# Mutating a minibinder against a Megasphaera LytTR family protein

The target is the LytTR family transcriptional regulator DNA-binding domain-containing protein from Megasphaera.

Target sequence, possibly a single domain of the protein: MRKKVIFRLVGGGIQVEEINHILFVESNGHVQQVHTVDGSMLETRQSLLAMLQTFETLAPGQFVSPGKGYIVNQSAIHIIKSEYIEVKGHKIPLAKRKYRQFQEDYFKFIFSKDE

Starting minibinder, 63 residues: NNFLASLTESQLAEIFSEKFDEHEKAMEEIAGSYDQDELDQIEVRFLQRTNALIAAAEEAKAQ

Modelled complex:
Amino acid sequence: MRKKVIFRLVGGGIQVEEINHILFVESNGHVQQVHTVDGSMLETRQSLLAMLQTFETLAPGQFVSPGKGYIVNQSAIHIIKSEYIEVKGHKIPLAKRKYRQFQEDYFKFIFSKDE
Amino acid sequence: NNFLASLTESQLAEIFSEKFDEHEKAMEEIAGSYDQDELDQIEVRFLQRTNALIAAAEEAKAQ
Repeated sequence: MRKKVIFRLVGGGIQVEEINHILFVESNGHVQQVHTVDGSMLETRQSLLAMLQTFETLAPGQFVSPGKGYIVNQSAIHIIKSEYIEVKGHKIPLAKRKYRQFQEDYFKFIFSKDE
Repeated sequence: NNFLASLTESQLAEIFSEKFDEHEKAMEEIAGSYDQDELDQIEVRFLQRTNALIAAAEEAKAQ
């Protein structure tokens, strides 16, 4: 199923993405940077809260926050270590207190395939 | 929804761009009346409805 999500771009305009093409979102000041599979990045002022809730509606269980300022697509995670997650060569901070629970949630996601 | 199925990508982009313009103007008018948590929830509801319209348009075009 190829669900799509719309983004309002900084400076005006819109961009529609297939939700599975979203790798991670990173806050940079008042702008959120949405990274996609082709190496592109779009910028939006939509809040991380609004995006995470939108992603949960469209793809339940697929997107999670490993820490403040980030959303990650669990399907795109390559490596999980105690201090960071790696997504297509990008290192995303992982709060140390969340490491064990994040690992458990990731394994549940990977083995369930109930999405 | 024959109407949604008849729209080109350019026409859909214009419609959604106008929806965002209207939403942003409305948010500016109410920003002083609500706290940030309330404004965030209004944003969430707008995005939920807008993405539902995209799904409906895609479903109509697939038929």

Every structure and binding outcome here comes from prediction, and none has been measured.

## Round 1: N51→D

The starting design is the first template, the design that is mutated and used for comparison. Its N51, in helix 2, rests against target V5 and hydrogen-bonds to the backbone of target I6. For the N51→D variant, the predicted affinity declines sharply.

The variant cannot be placed on the target with confidence. Aspartate has nearly the shape of asparagine, but it is charged and lacks the amide hydrogen-bond donor, which probably makes it a poor partner for the backbone of a target strand. The template keeps N51.

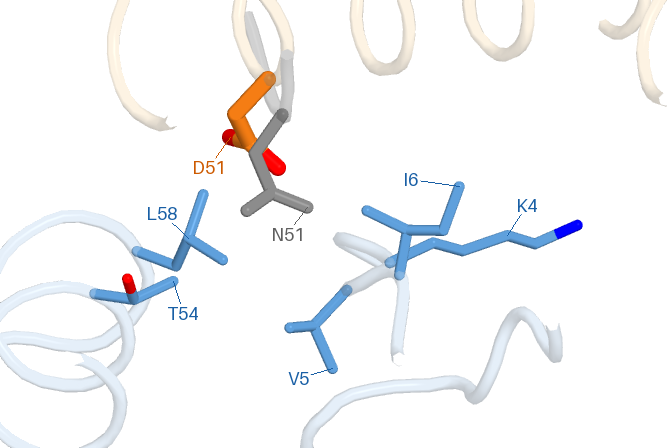
Binder N51→D laid onto the template's pose, with the old side chain in gray, the new one in orange, and target K4, V5, I6, T54 and L58 in blue. Here and below, any dashes link polar atoms that lie close in one sampled model; the text goes by what most predictions agree on, which may be fewer bonds.

## Round 2: E24→D and E58→K

Binder E24, in helix 1, forms a salt bridge with target R8, while binder E58, in helix 2, lies against target K4 and pairs with its charge. With E24→D and E58→K together, the modelled hold on the target is much looser.

No reliable binding arrangement emerges. The shorter aspartate may fall short of target R8, and the lysine would put a positive charge beside target K4, but the two effects cannot be separated. Neither mutation is kept.

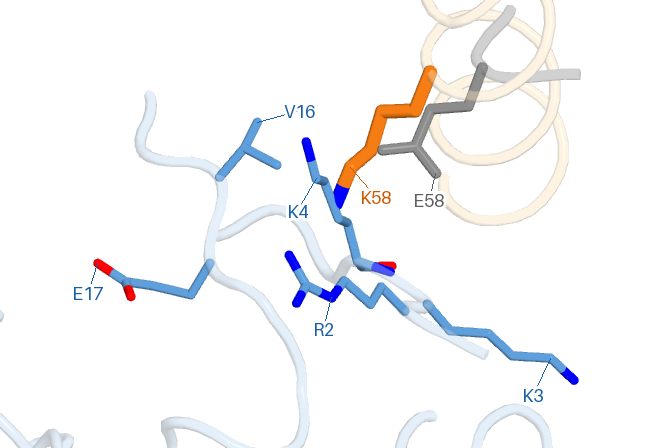
Binder E58→K laid onto the template's pose, near target K3, K4, V16 and E17.

## Round 3: I54→Y

Binder I54, in helix 2, sits against target I6. Predicted binding after I54→Y is far better than that of the template.

The tyrosine still meets target I6 and also reaches target V16. Both are nonpolar strand residues, and the long, flat ring probably covers more of their surface than isoleucine can. This variant becomes the template.

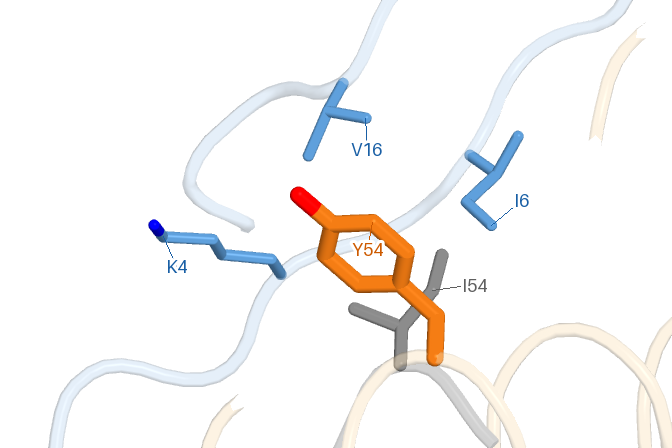
Binder I54→Y beside target K4, I6 and V16.

## Round 4: Q48→M

Binder Q48, in helix 2, only grazes Q53 and T57 on a target helix. The computed effect of Q48→M on binding is unfavorable.

Methionine settles against target T57, so the contacts alone do not explain the decline. A polar side chain may simply suit these polar neighbors better. Q48 stays.

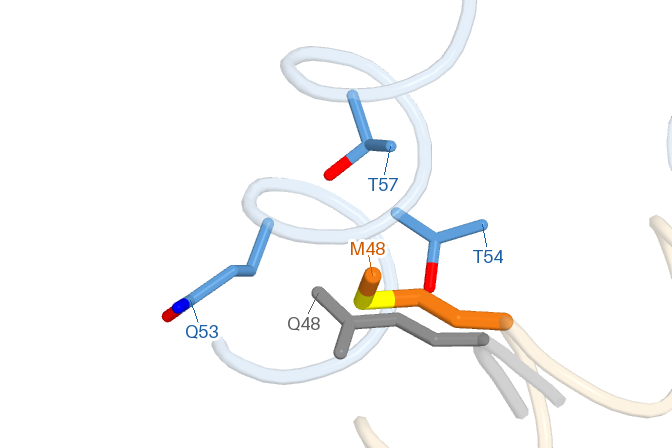
Binder Q48→M with target Q53, T54 and T57.

## Round 5: F20→M and E24→V

In binder helix 1, F20 lies across target I6, R8 and I14, and binder E24 both touches target R8 and forms a salt bridge with it. According to the prediction, F20→M with E24→V makes the binder much worse at holding the target.

The complex is too uncertain for new contacts to be read. The pair removes an aromatic ring from the strand surface and a negative charge from beside the arginine, and either loss could be responsible. The template is unchanged.

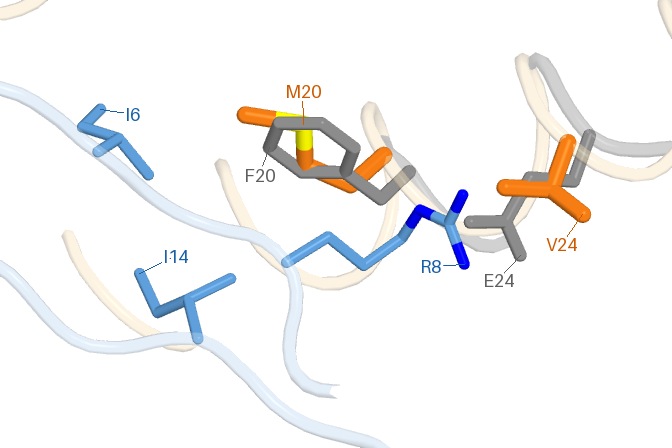
Binder F20→M and E24→V with target I6, R8 and I14.

## Round 6: F20→Q

Binder F20, the ring over target I6, R8 and I14, now changes alone. For the F20→Q variant, the expected affinity falls steeply.

The prediction finds no convincing placement for this binder. A phenyl ring can bury isoleucine surface and lie along an arginine side chain, and a flexible, polar glutamine is probably a poor substitute in that role. F20 is retained.

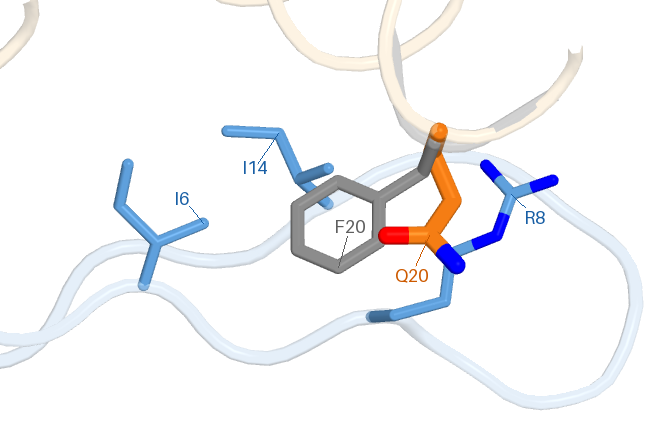
Binder F20→Q superposed on the template's pose, with target I6, R8 and I14.

## Round 7: N51→D with Y54 in place

The mutation from round 1 is now made in the template carrying Y54, where binder N51 still touches target V5 and hydrogen-bonds to the target I6 backbone. The predicted effect of N51→D is a looser hold.

This time a bound arrangement is defined: D51 keeps both contacts and adds one with target L58. Those contacts do not account for the decline, though the cost of partly burying a charge might. The penalty is milder than in round 1, which suggests that binder Y54 helps the interface tolerate a defect. N51 stays.

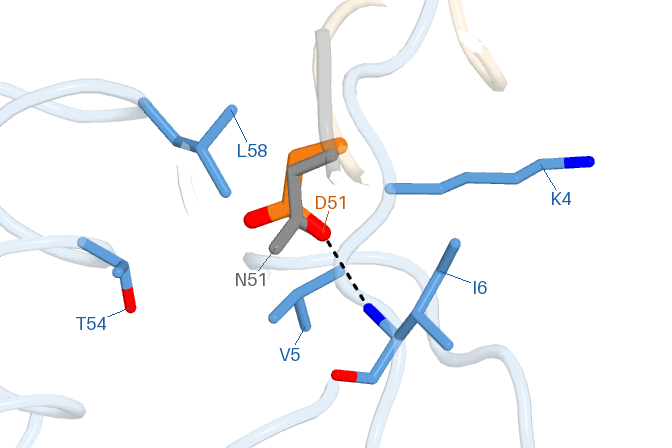
Binder N51→D among target K4, V5, I6, T54 and L58.

## Round 8: F16→D

Binder F16, in helix 1, leans on target I6. Modelled binding after F16→D is far worse than that of the template.

Where the variant would sit is unresolved. Aspartate takes away a large nonpolar surface and brings a charge toward an isoleucine, which likely disrupts the hydrophobic cluster around target I6. The mutation is dropped.

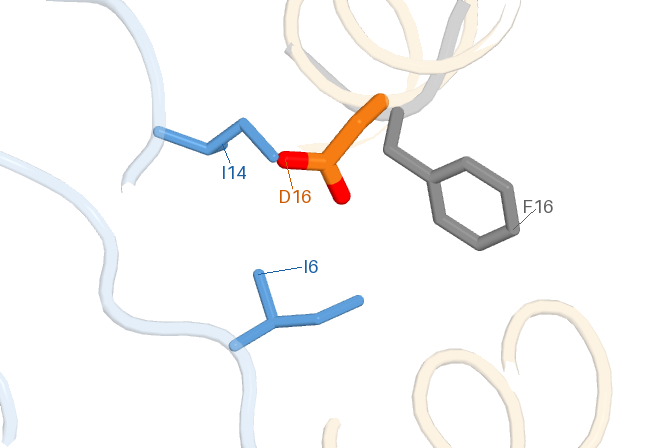
Binder F16→D laid onto the template's pose, next to target I6 and I14.

## Round 9: E24→F

Binder E24, a salt-bridge partner of target R8, is mutated on its own. The predicted effect of E24→F on binding is strongly unfavorable.

No trustworthy complex results. An aromatic ring can stack on arginine, but here it apparently cannot replace the charge pairing, even though binder D21, another partner of target R8, is still present. The template keeps E24.

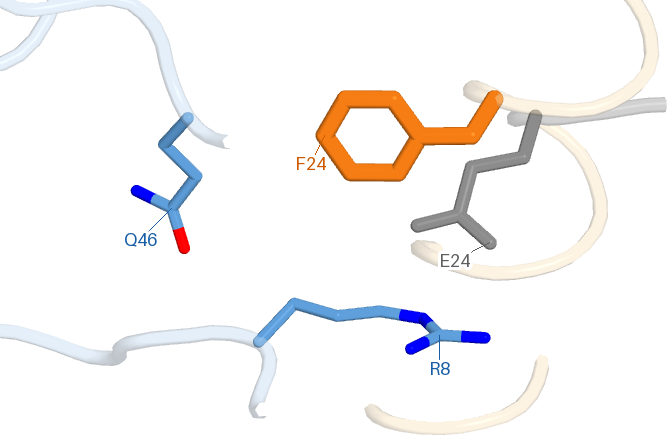
Binder E24→F with target R8 and Q46.

## Round 10: E43→H and E58→Y

Binder E43, in helix 2, hydrogen-bonds to the backbone of target loop residue S47 and touches target A50. Binder E58 lies against target K4 in a salt bridge. According to the prediction, E43→H with E58→Y leaves the binder far less able to hold the target.

The variant has no dependable docked position. Acidic side chains at opposite ends of the helix 2 binding face are lost together, plausibly loosening both ends, though the share of each is unknown. Both glutamates stay.

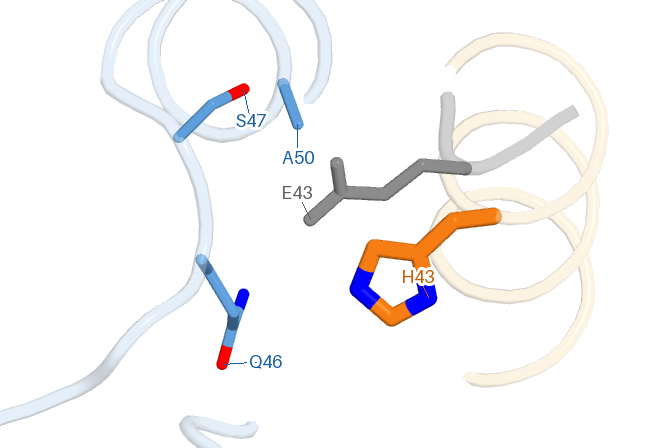
Binder E43→H with target Q46, S47 and A50.

## Round 11: E24→Y

Binder E24, paired with target R8, is now exchanged for tyrosine. For the E24→Y variant, the computed affinity declines greatly.

The tyrosine lies against target R8, but the salt bridge is gone, as is the hydrogen bond from binder S17 to that arginine. Binder E43 gains a contact with target Q46. Together with round 9, this suggests that position 24 needs to offer the arginine a negative charge as well as a surface. The template is unchanged.

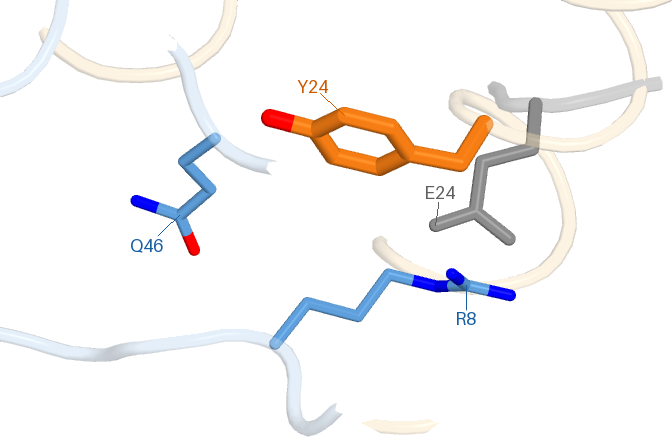
Binder E24→Y beside target R8 and Q46.

## Round 12: V44→F

Binder V44, in helix 2, touches A50 and Q53 on a target helix. With V44→F, the modelled hold on the target is tighter.

Phenylalanine keeps those contacts and extends to target T54. Nearby, binder D40 gains a hydrogen bond to target S47, binder E43 presses against target Q46 and S47, and binder L47 loses touch with target Q46. The ring probably fills space that valine leaves open, and the rearranged loop contacts may help too. F44 joins Y54 in the template.

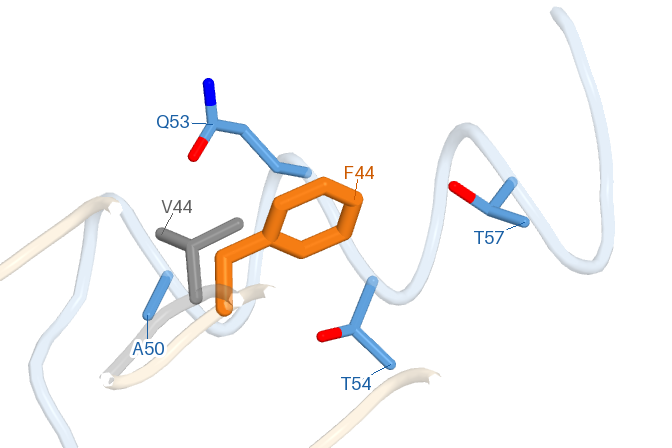
Binder V44→F with target A50, Q53, T54 and T57.

## Round 13: F16→I and T50→M

Binder F16 rests on target I6 from helix 1, while binder T50 just brushes it from helix 2. Predicted binding after F16→I and T50→M is better than that of the template.

Binder I16 meets both I6 and I14 of the target, whereas binder M50 remains at the fringe of target I6. Binder Y54 now lies against target K4, and binder E58 gives up its packing there while keeping the salt bridge. The branched isoleucine may fit the strand surface better, but neither mutation is tested alone, so the gain belongs to the pair. Both enter the template.

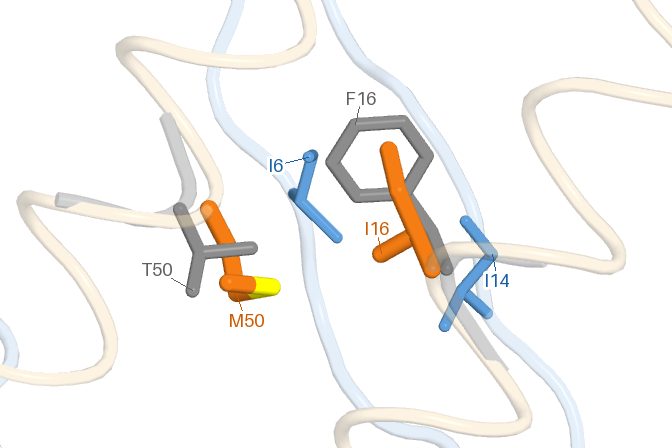
Binder F16→I and T50→M with target I6 and I14.

## Round 14: S17→D

Binder S17, in helix 1, hydrogen-bonds to target R8. The effect of S17→D on binding is computed to be unfavorable.

Aspartate turns that hydrogen bond into a salt bridge. However, target R8 already pairs with binder D21 and E24, so another acid may cost more in repulsion and lost hydration than it returns. S17 is kept.

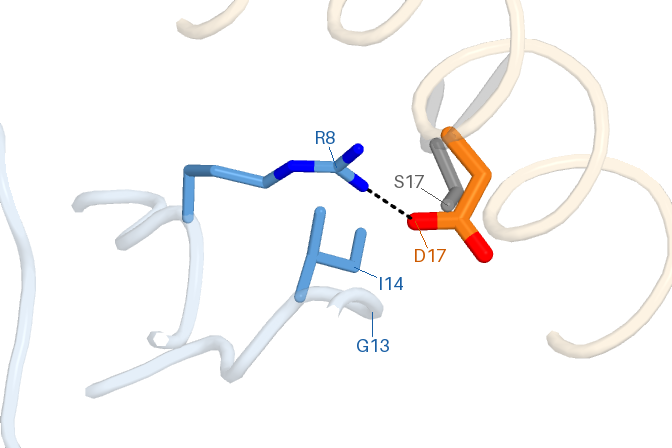
Binder S17→D near target R8, G13 and I14.

## Round 15: F20→Y and E43→N

Binder F20 covers target I6, R8 and I14. Binder E43 touches target Q46, S47 and A50 and hydrogen-bonds to the S47 backbone. According to the prediction, F20→Y with E43→N makes the binder much worse at gripping the target.

Binder Y20 keeps target R8 and I14 but loses I6, and binder N43 makes no lasting contact. The hydrogen bonds from binder D40 to target S47 and from binder Q41 to target Q53 disappear, as does the packing of binder E24 against target R8. The added hydroxyl may displace the ring, and asparagine may be too short to reach the loop; either could dominate. Neither is carried forward.

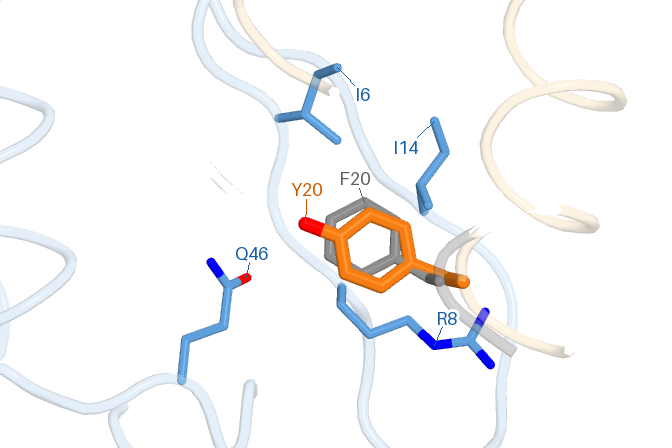
Binder F20→Y with target I6, R8, I14 and Q46.

## Round 16: N2→E

Binder N2 lies in a loop at the start of the chain and has no persistent contact with the target. For the N2→E variant, the predicted affinity holds roughly steady.

Glutamate does not engage the target either, which probably explains why the added charge matters so little. The template keeps N2.

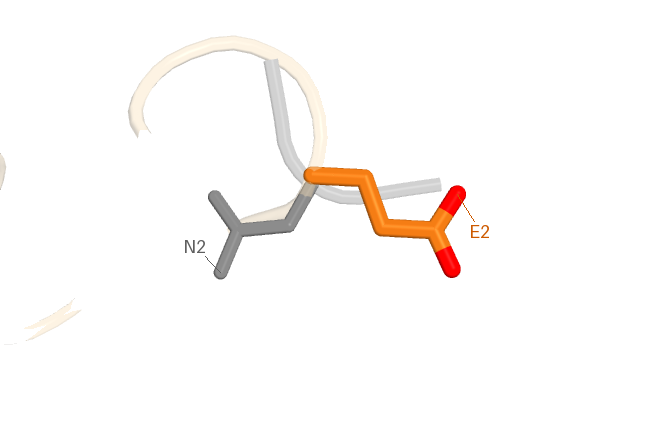
Binder N2→E, with no target residue near enough to be drawn.

## Round 17: A57→W

Binder A57, in helix 2, makes no regular contact with the target. With A57→W, the expected hold is looser.

Tryptophan also finds no stable partner on the target, so the contacts leave this result unexplained. An indirect effect of its bulk on the binder's own helices is possible. A57 stays.

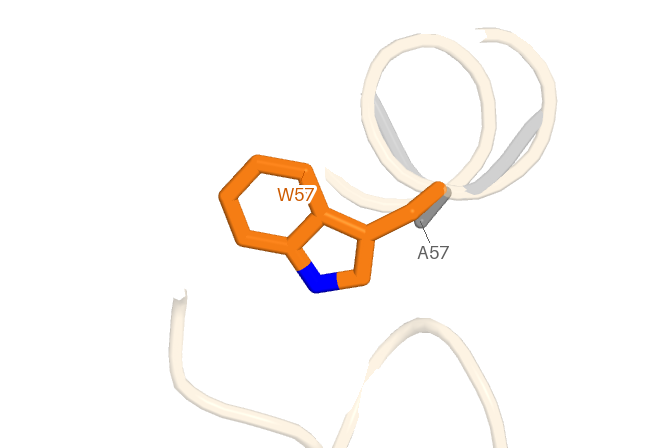
Binder A57→W, with no target residue within drawing range.

## The final template: F16→I, V44→F, T50→M and I54→Y

The best design overall is the variant from round 13. It is predicted to bind far better than the starting design, and its interface is modelled with confidence.

Final sequence: NNFLASLTESQLAEIISEKFDEHEKAMEEIAGSYDQDELDQIEFRFLQRMNALYAAAEEAKAQ

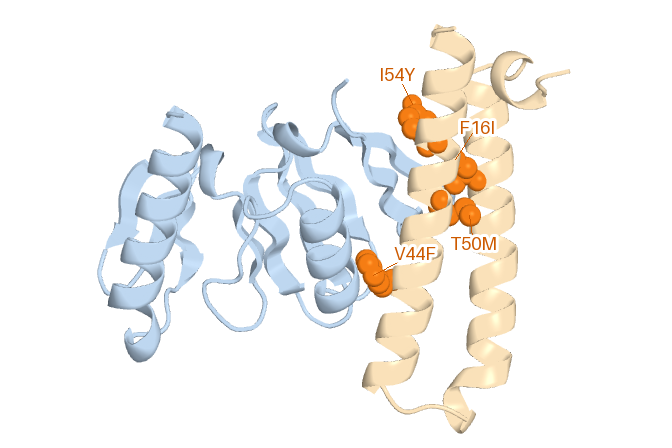
The whole final complex, with the target in pale blue, the binder in pale orange and the side chains that differ from the start as orange spheres.

## What this target wants from a binder

The predictions favor hydrophobic cover over target strand residues I6, I14 and V16. Binder position 20 does best with phenylalanine, position 54 prefers tyrosine to isoleucine, and position 16 suits a nonpolar side chain, with isoleucine favored when accompanied by M50. Against target helix residues A50, Q53 and T54, phenylalanine at binder position 44 is preferred to valine.

Around this core, the favored designs keep specific polar partners. Target R8 is met by binder E24 and D21 and by a neutral S17, and the target I6 backbone is met by the amide of binder N51. Binder E43 at the target S47 loop and binder E58 at target K4 also look worth keeping, though the evidence for them comes only from paired mutations.

The predictions disfavor aspartate at binder positions 16, 17 and 51, glutamine at 20, and an aromatic ring in place of E24. Added nonpolar bulk does not help everywhere, as binder M48 and W57 show. It appears to pay where it extends existing packing and leaves the charge pairs and backbone hydrogen bonds intact.